The binder, an antibody Fv, covers a patch of helices and loops on a DUF6508 domain-containing protein from Bacillota, a surface where aromatic side chains lie among charged ones. All structures and binding effects described here are predictions; none come from measurements.

Target sequence: MPYVNYGREAITFEKAVYKFVDEHPEYDMKNYGEILEKVGIEWGINSMESAIVDDLDARTVLALLIGAIRADRFCEGALLGFMKSGAIQRWLVRLKELDL

Starting binder: VH: EVQLVESGAEVKKPGASVKVSCKASGYTFTENAMHWVRQAPGQRLEWMGWIHPRMRLTKYSQKFQDRVTITRDTSASTAYMELSSLRSEDTAIYYCARQNTFGYIGGRLRDLDFLDYWGQGTLVTVSS VL: QSALTQPASVSGSPGQSITISCTGTSSDIGAYDAVSWFQQHPGKAPKLMLYDVSKRPSGVSSRFSGSKSGNTASLTISGLQAEDEADYYCSSRAKDAPFVFGGGTKLTVL

Co-folded model of the target and the binder:
């Protein structure tokens, strides 16, 4: 997982995540919604912001990142909201713990 | 084959509400966002809002956000648009339209931003 | 409120080429490569003819092509046929809405 600076603009973050996903098709991010559903996380701002990531694998945490980016496409400001709430930071910390 | 079939024409009085349905078939209903677009006589197409059926995410045009509610019933593969406090200027054909969704463009995973299939349209006439 | 500008009408003879323009701003056509074109015959729903500026859905004739330059997108129809007579609408992704539409262009085939 490429390093992403938490203080950077949302556009830069989105590009970095998509670049990583394009280089790692084995994570199957086209199906991010099904991945989240399998672990009981709804794709929605409140559900994702409250998600506990301590026991989630890398694929599921990447699905949270993709889900947050796609939420912004449908609800402007959603990605910035996930950044401001600390959700993005918690997910990136978990990915670092998993050596990504 | 993908089909979107809308409910029949409606005649309403000012102040009433209308709820138009859009039944989808030929694809997995929960995989694509559904949009509502209206067209008043002689006027441009006007985007009203959308819902993503799997994720229950909605967004409404600022013009309509106080009067429109978009919902869905996944077991019936049906989206609904309800417009309240109707006025004569709400007389229009109301369309549902499917957004092609998340997929590959040249091997890269990206959002796809186009409306590929449309319902036949529901004429709503608001007259006093 | 955002809107895209199209000419009210254009006309051409069978076999000719015509171009329909669609002008927006740096916040829509200028910002995204997400222009679509729709054909609408009287009494019918719109039909997608082009997406992502220039791409054709399966089943759409190669006589339909699209391009953009700056804040203006263009639909070109070559080899005009009688059945091409219809209203044509452009749309684009915009900063404040997933879709904004042009006012439509009536194409008459003479």
């Amino acid at each position: 997982m490429p390093y992403v600076n938490y203080g950077r603009e949302a556009i830069t973050f989105e590009k970095a995540v998509y670049k990583f996903v394009d280089e790692h098709p084995e994570y199957d991010m086209k199906n991010y919604g099904e991945i989240l559903e399998k672990v009981g996380i709804e794709w929605g701002i409140n559900s994702m912001e409250s998600a506990i990531v301590d026991d989630l694998d890398a694929r599921t945490v990447l699905a949270l990142l993709i889900g947050a980016i796609r939420a912004d496409r449908f609800c402007e400001g959603a990605l910035l909201g996930f950044m401001k709430s600390g959700a993005i930071q918690r997910w990136l910390v978990r990915l670092k713990e998993l050596d990504l | 084959e993908v089909q979107l079939v809308e409910s029949g024409a409606e005649v309403k009085k000012p102040g009433a509400s209308v709820k138009v349905s859009c039944k989808a078939s030929g694809y997995t209903f929960t995989e694509n966002a559904m949009h509502w677009v209206r067209q008043a006589p002689g006027q441009r197409l006007e985007w009203m809002g959308w819902i993503h059926p799997r994720m229950r995410l909605t967004k409404y045009s600022q013009k309509f956000q106080d009067r429109v509610t978009i919902t869905r019933d996944t077991s019936a593969s049906t989206a609904y648009m309800e417009l309240s406090s109707l006025r004569s200027e709400d007389t229009a054909i109301y369309y549902c339209a499917r957004q092609n969704t998340f997929g590959y463009i040249g091997g890269r995973l990206r959002d796809l931003d186009f409306l590929d299939y449309w319902g036949q349209g529901t004429l709503v006439t608001v007259s006093s | 409120q955002s809107a895209l500008t199209q000419p009210a009408s254009v006309s051409g003879s069978p076999g000719q080429s015509i171009t329909i323009s669609c002008t927006g701003t740096s916040s829509d056509i200028g910002a995204y490569d997400a222009v679509s074109w729709f054909q609408q015959h009287p009494g019918k729903a719109p039909k997608l003819m082009l997406y992502d500026v220039s791409k054709r859905p399966s089943g759409v004739s190669s006589r339909f092509s699209g391009s953009k330059s700056g804040n203006t997108a263009s639909l070109t129809i070559s080899g005009l046929q009688a059945e091409d007579e219809a209203d044509y609408y452009c749309s684009s992704r915009a900063k404040d809405a997933p879709f904004v539409f042009g006012g439509g262009t009536k194409l008459t085939v003479l």

Residues are numbered sequentially along each chain, not by an antibody numbering scheme. Each variant is made from, and compared with, the best design so far, called the reference.

Problem: Is heavy-chain Y104→F / light-chain R93→E expected to increase the binder's affinity for the target?

Solution: No; a large decrease is expected. In the reference, Y104 in CDR-H3 rests against target K30, and R93 in CDR-L3 lies against target R73 despite their like charges. The mutations remove a hydroxyl and reverse a charge, but the variant cannot be placed with confidence, so the cause is unclear.

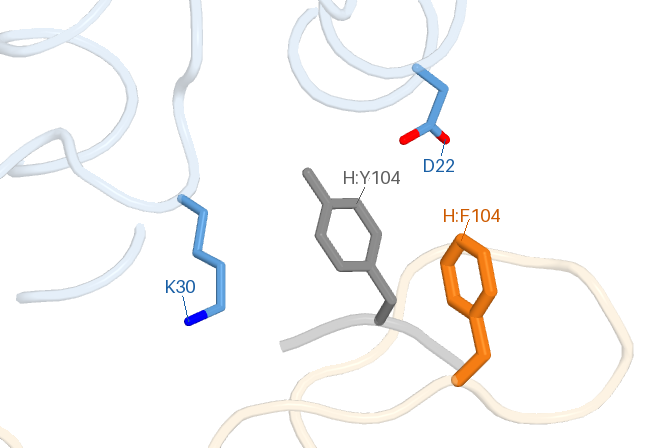
Heavy-chain Y104→F near target D22 and K30, with the old side chain gray, the new one orange and target residues blue. Dashes in these pictures mark polar contacts in a single prediction; the discussion ignores those that don't recur across predictions.

Problem: Light-chain R93→E on its own: good idea or bad idea for binding?

Solution: Bad idea; predicted binding drops. Glutamate might seem a natural partner for target R73, yet no reliable pose emerges. Arginine's packing may matter more than the repulsion. The drop is smaller than with the pair, suggesting that Y104→F adds a cost.

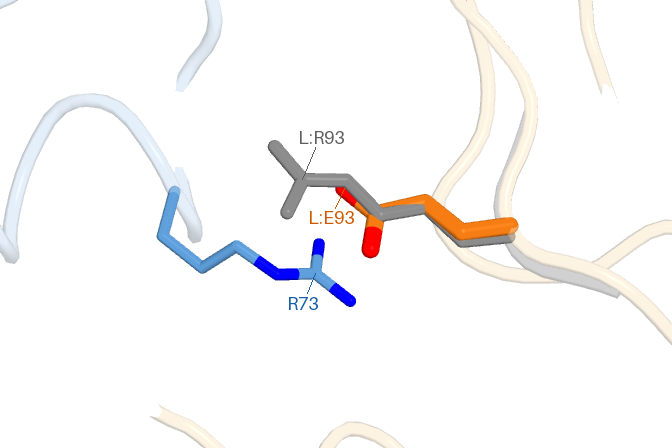
Light-chain R93→E beside target R73.

Problem: True or false: the heavy-chain R54→V/T101→P variant is predicted to bind less tightly than the reference.

Solution: True, it is predicted to bind less tightly. R54 in CDR-H2 forms a salt bridge with target E37, and T101 in CDR-H3 hydrogen-bonds to target R70. Valine has no charge, while proline has no hydroxyl and constrains the backbone. Either could hurt, and the variant's pose is too uncertain to say more.

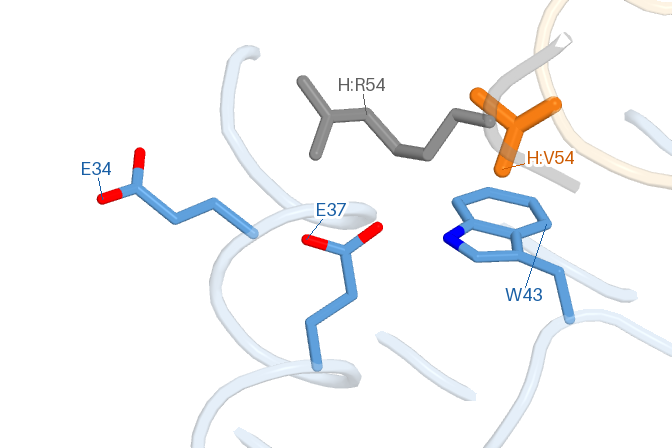
Heavy-chain R54→V with target E34, E37 and W43.

Problem: Is heavy-chain L57→S/T101→S expected to raise affinity?

Solution: Yes, an increase is expected. Position 57 in CDR-H2 trades packing on target W43 for a hydrogen bond to the backbone of target F74, while S101 holds no steady contact. Heavy-chain R54 leaves target E37 for W43, heavy-chain M55 reaches target A71, and light-chain R93 stops packing on target R73. The smaller side chains may let the loops settle differently. Both mutations enter the reference.

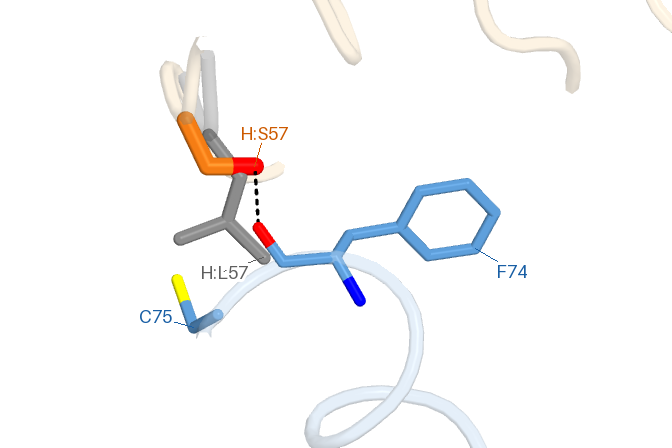
Heavy-chain L57→S beside target F74 and C75.

Problem: Heavy-chain M55→S: good idea or bad idea for binding?

Solution: Bad idea; predicted binding drops sharply. M55 in CDR-H2 sits against target W43, A71 and C75, a largely nonpolar cluster. Short, polar serine probably leaves that space unfilled, though the model finds no dependable pose to confirm it.

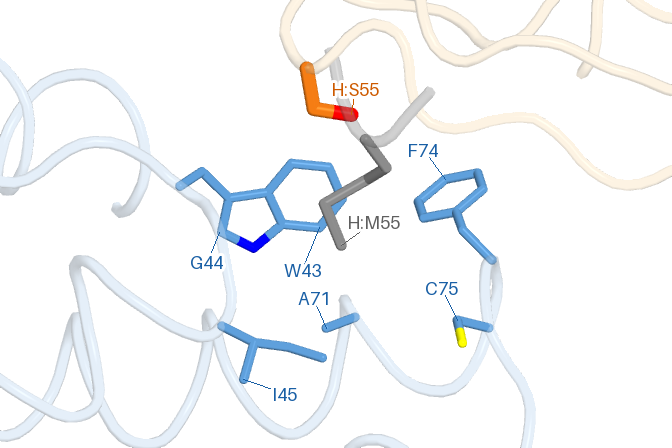
Heavy-chain M55→S among target W43, A71, F74 and C75.

Problem: True or false: heavy-chain R54→Y/F102→V weakens predicted binding.

Solution: False; predicted binding is roughly equal. Y54 keeps the packing on target W43, hydrogen-bonds to its backbone and touches target E42. In CDR-H3, V102 retains target K30, Y32 and R70 but loses Y18 and I66, which phenylalanine reaches. Heavy-chain Y104 gains hydrogen bonds to target D28 and the M29 backbone, heavy-chain L109 meets target Y18, and heavy-chain D111 stops packing on target R73. Gains and losses may cancel, and the reference stays.

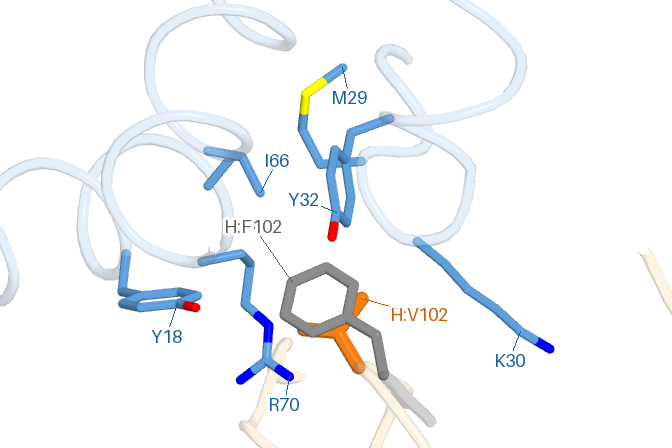
Heavy-chain F102→V among target Y18, K30, Y32, I66 and R70.

Problem: Is heavy-chain M55→L / light-chain A97→R expected to increase affinity?

Solution: Yes, an increase is expected. L55 keeps target W43 and C75 and contacts F74 in place of A71. Branched, nonpolar leucine plausibly suits this cluster where serine does not. Light-chain position 97, in CDR-L3, has no steady target contact before or after, but an indirect contribution cannot be excluded. Both mutations are carried forward.

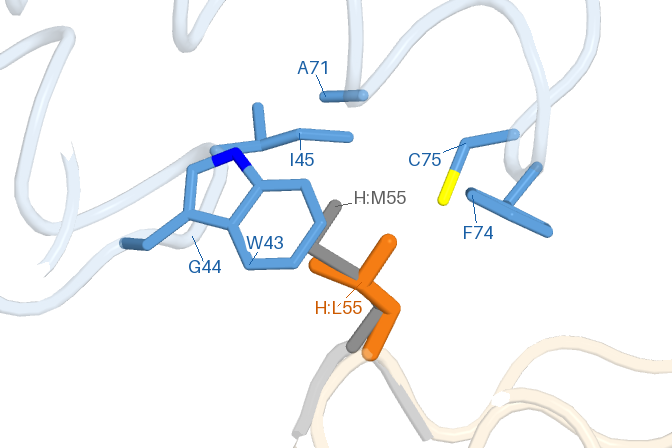
Heavy-chain M55→L among target W43, A71, F74 and C75.

Problem: Heavy-chain Q99→H: good idea or bad idea for binding?

Solution: Good idea; predicted affinity rises. At the base of CDR-H3, glutamine grazes target R73 and F74, and histidine only brushes F74. The new bonds appear elsewhere: heavy-chain S101 hydrogen-bonds to target R70, and heavy-chain D111 to target Y18. The ring may therefore help by positioning the loop. H99 joins the reference.

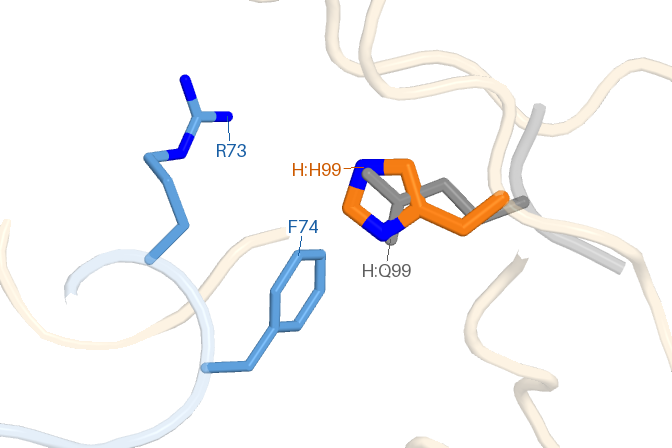
Heavy-chain Q99→H near target R73 and F74.

Problem: True or false: the heavy-chain R110→G/D111→I variant is predicted to bind less tightly than the reference.

Solution: True, and by a wide margin. D111 in CDR-H3, although near the like-charged target E14, forms salt bridges with target R70 and R73 and a hydrogen bond to Y18. Isoleucine's side chain can do none of this. R110 has no steady target contact, but glycine there could loosen the loop. The variant has no trustworthy pose, and neither mutation can be blamed alone.

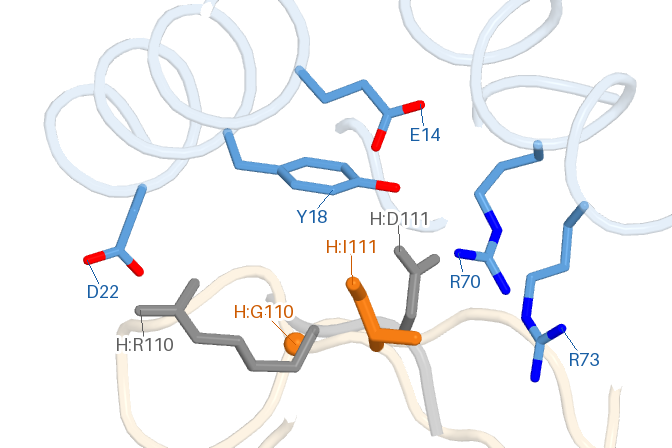
Heavy-chain R110→G/D111→I with target E14, Y18, D22, R70 and R73.

Problem: Is heavy-chain H52→N expected to increase affinity?

Solution: No; a decrease is expected. H52 in CDR-H2 packs against target W43 and F74, whereas asparagine keeps only F74. The hydrogen bond from heavy-chain D111 to target Y18 also disappears. The histidine ring seems better able to span these aromatic side chains than a small amide.

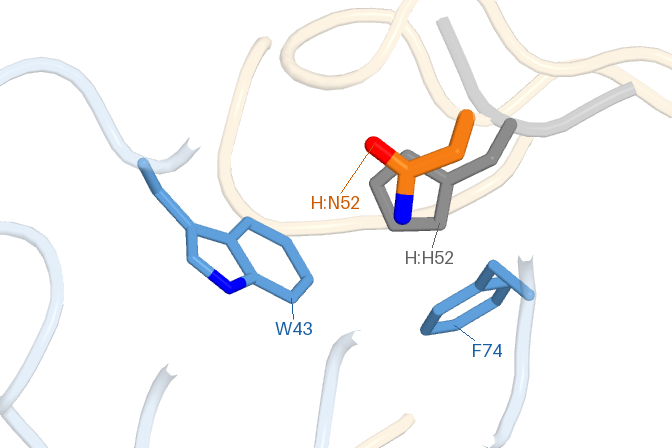
Heavy-chain H52→N beside target W43 and F74.

Problem: Heavy-chain L109→R/D111→L: good idea or bad idea for binding?

Solution: Bad idea; predicted binding falls steeply. L109 in CDR-H3 lies on target M29 and K30, and its backbone hydrogen-bonds to target D22. Arginine would bring positive charge near that lysine, while leucine at 111 removes the acid paired with target R70 and R73. Both explanations are tentative, since the complex cannot be modelled confidently.

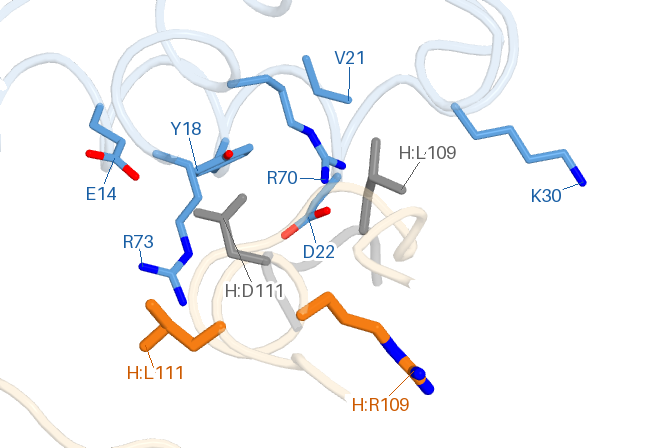
Heavy-chain L109→R/D111→L with target D22, K30, R70 and R73.

Problem: True or false: heavy-chain S57→I/D111→E weakens predicted binding.

Solution: True, predicted binding is weaker. I57 cannot make serine's hydrogen bond to the target F74 backbone and only skims F74 and C75, while heavy-chain L55 loses target C75. E111 keeps the salt bridge to target R70 but loses R73 and Y18. Side-chain length may matter as well as charge at 111, although the change at 57 could also account for the drop.

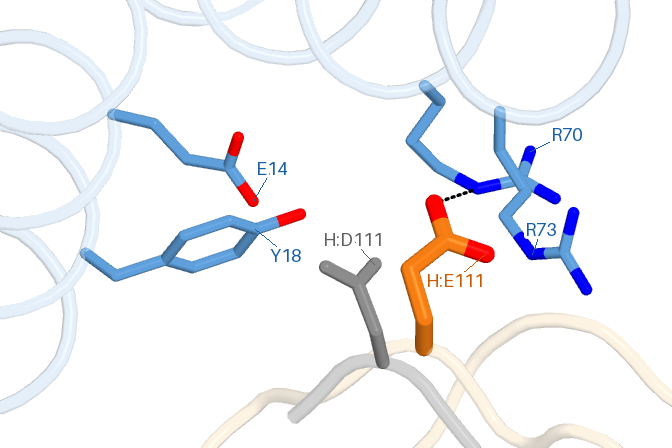
Heavy-chain D111→E with target E14, Y18, R70 and R73.

Problem: Is heavy-chain L109→W expected to increase affinity?

Solution: No; a large decrease is expected. Tryptophan keeps leucine's contacts with target D22, M29 and K30 and adds Y18, V21 and D28. However, heavy-chain F102 and Y104 both lose their packing on target K30. The bulky ring appears to gain its contacts by displacing its neighbors.

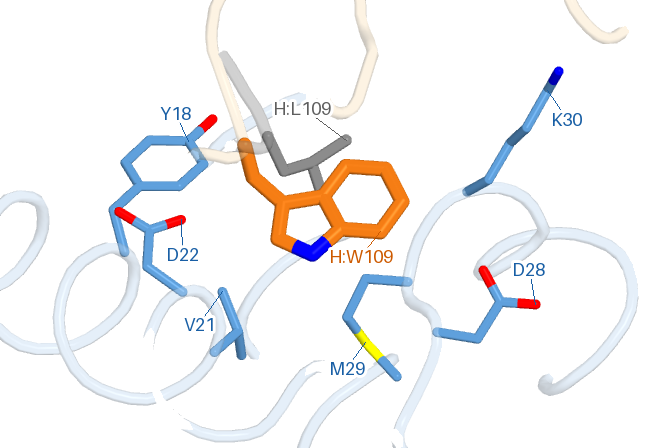
Heavy-chain L109→W among target Y18, V21, D22, D28, M29 and K30.

Problem: Heavy-chain N100→E / light-chain A31→G: good idea or bad idea for binding?

Solution: Good idea; predicted affinity rises. Neither position, in CDR-H3 and CDR-L1 respectively, touches the target steadily before or after. The backbone of heavy-chain S101 gains a hydrogen bond to target R73, which hints at a shift in the loop, but the contacts do not reveal which mutation helps. Both enter the reference.

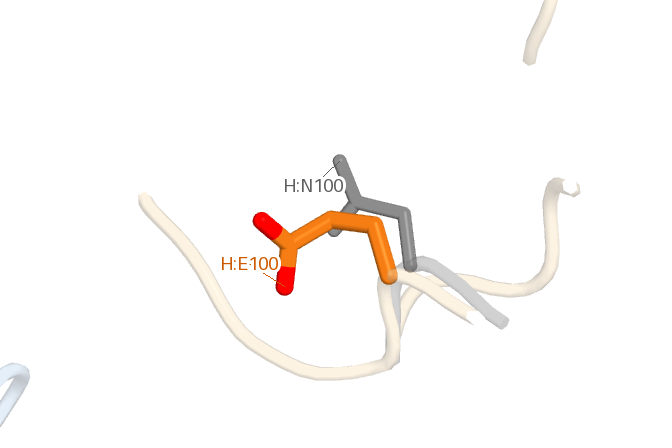
Heavy-chain N100→E, with no target residue close enough to be drawn.

Problem: True or false: the heavy-chain F102→L/D111→V variant is predicted to bind less tightly than the reference.

Solution: True, far less tightly, and its predicted pose is unreliable. F102 nestles among target Y18, K30, Y32, I66 and R70, and D111 pairs with target R70 and R73. Valine at 102 is tolerated alongside R54→Y, whereas every variant with a nonpolar residue at 111 fares badly. The missing acid is thus the likelier cause, though it is never tested alone.

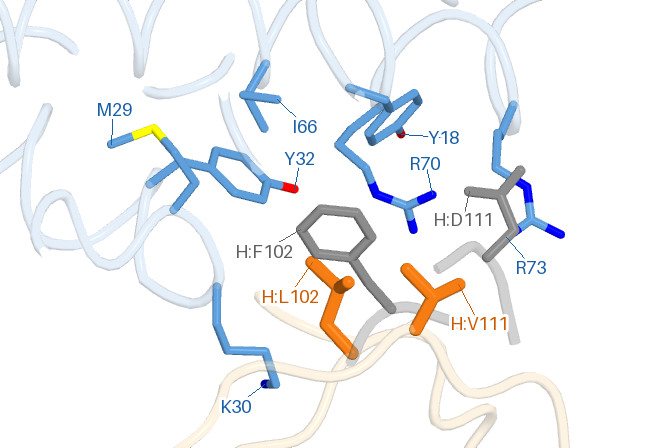
Heavy-chain F102→L/D111→V with target Y18, K30, Y32, I66, R70 and R73.

Problem: Is heavy-chain H52→N / light-chain P98→Q expected to increase affinity?

Solution: No; a large decrease is expected. N52 again keeps target F74 and loses W43. Heavy-chain S101 loses its backbone hydrogen bond to target R73 and its packing on F74, and light-chain D96 comes near the like-charged target E76. Light-chain position 98 has no steady target contact either way, but its proline may hold CDR-L3 in shape. The drop exceeds that of H52→N alone, although the reference has since changed.

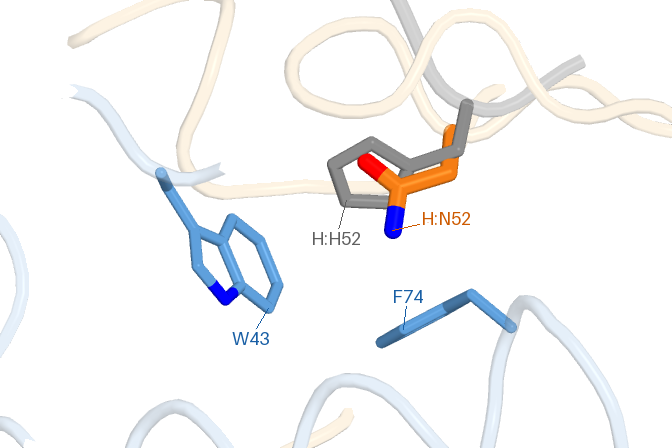
Heavy-chain H52→N next to target W43 and F74.

Problem: Heavy-chain S101→Y/R108→A: good idea or bad idea for binding?

Solution: Bad idea; predicted binding drops sharply. Y101 keeps the backbone hydrogen bonds to target R70 and R73 and the packing on F74, but replaces serine's side-chain hydrogen bond to R70 with packing. In CDR-H3, A108 hardly reaches target D22, with which arginine forms a salt bridge. Heavy-chain L55 also loses target F74, and heavy-chain L112 its backbone bond to target R73. Crowding at 101, the lost charge pair, or both may be responsible.

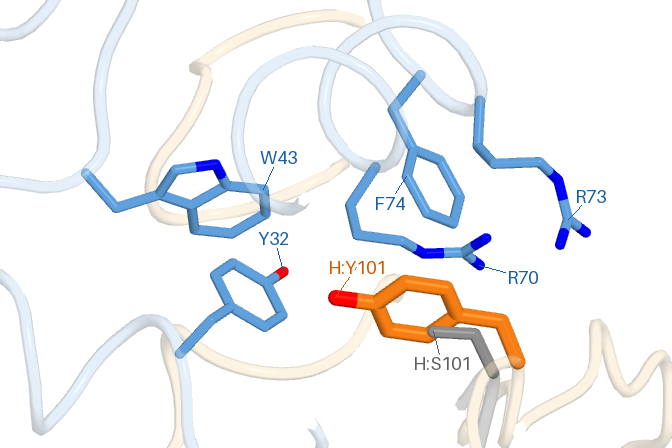
Heavy-chain S101→Y among target Y32, W43, R70, R73 and F74.

The best design overall carries heavy-chain M55→L/L57→S/Q99→H/N100→E/T101→S and light-chain A31→G/A97→R. It is predicted to bind far better than the starting design, with moderate confidence in the modelled interface.

Final binder: VH: EVQLVESGAEVKKPGASVKVSCKASGYTFTENAMHWVRQAPGQRLEWMGWIHPRLRSTKYSQKFQDRVTITRDTSASTAYMELSSLRSEDTAIYYCARHESFGYIGGRLRDLDFLDYWGQGTLVTVSS VL: QSALTQPASVSGSPGQSITISCTGTSSDIGGYDAVSWFQQHPGKAPKLMLYDVSKRPSGVSSRFSGSKSGNTASLTISGLQAEDEADYYCSSRAKDRPFVFGGGTKLTVL

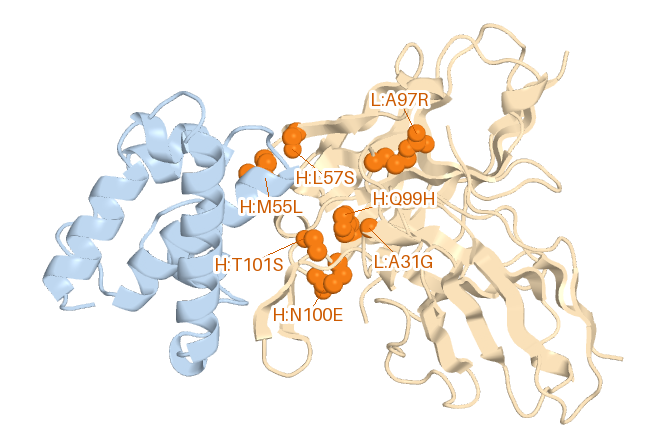
The whole final complex, with the target pale blue, the binder pale orange and the side chains that differ from the start as orange spheres.

On this target, the predictions favor an interface carried by CDR-H2 and CDR-H3. Around target W43, A71, F74 and C75, they favor close packing from heavy-chain W50, a histidine ring at 52 and a nonpolar side chain such as leucine at 55, with serine at 57 to bond to the target backbone. Histidine at heavy-chain 99 seems to support the loop.

Target R70 and R73 are met in the favored design by heavy-chain aspartates at 111 and 113 and by hydrogen bonds from a small residue at 101. Toward target D22, M29, K30 and Y32, that design keeps heavy-chain F102, Y104, R108 and a moderately sized L109, although 54 and 102 tolerate a joint change.

The predictions argue against serine at heavy-chain 55, asparagine at 52, tryptophan at 109 and glutamate at light-chain 93. They also disfavor replacing heavy-chain D111 or enlarging S101, though that evidence comes only from paired mutations. Neither extra contacts nor an apparently complementary charge is enough to ensure better predicted binding.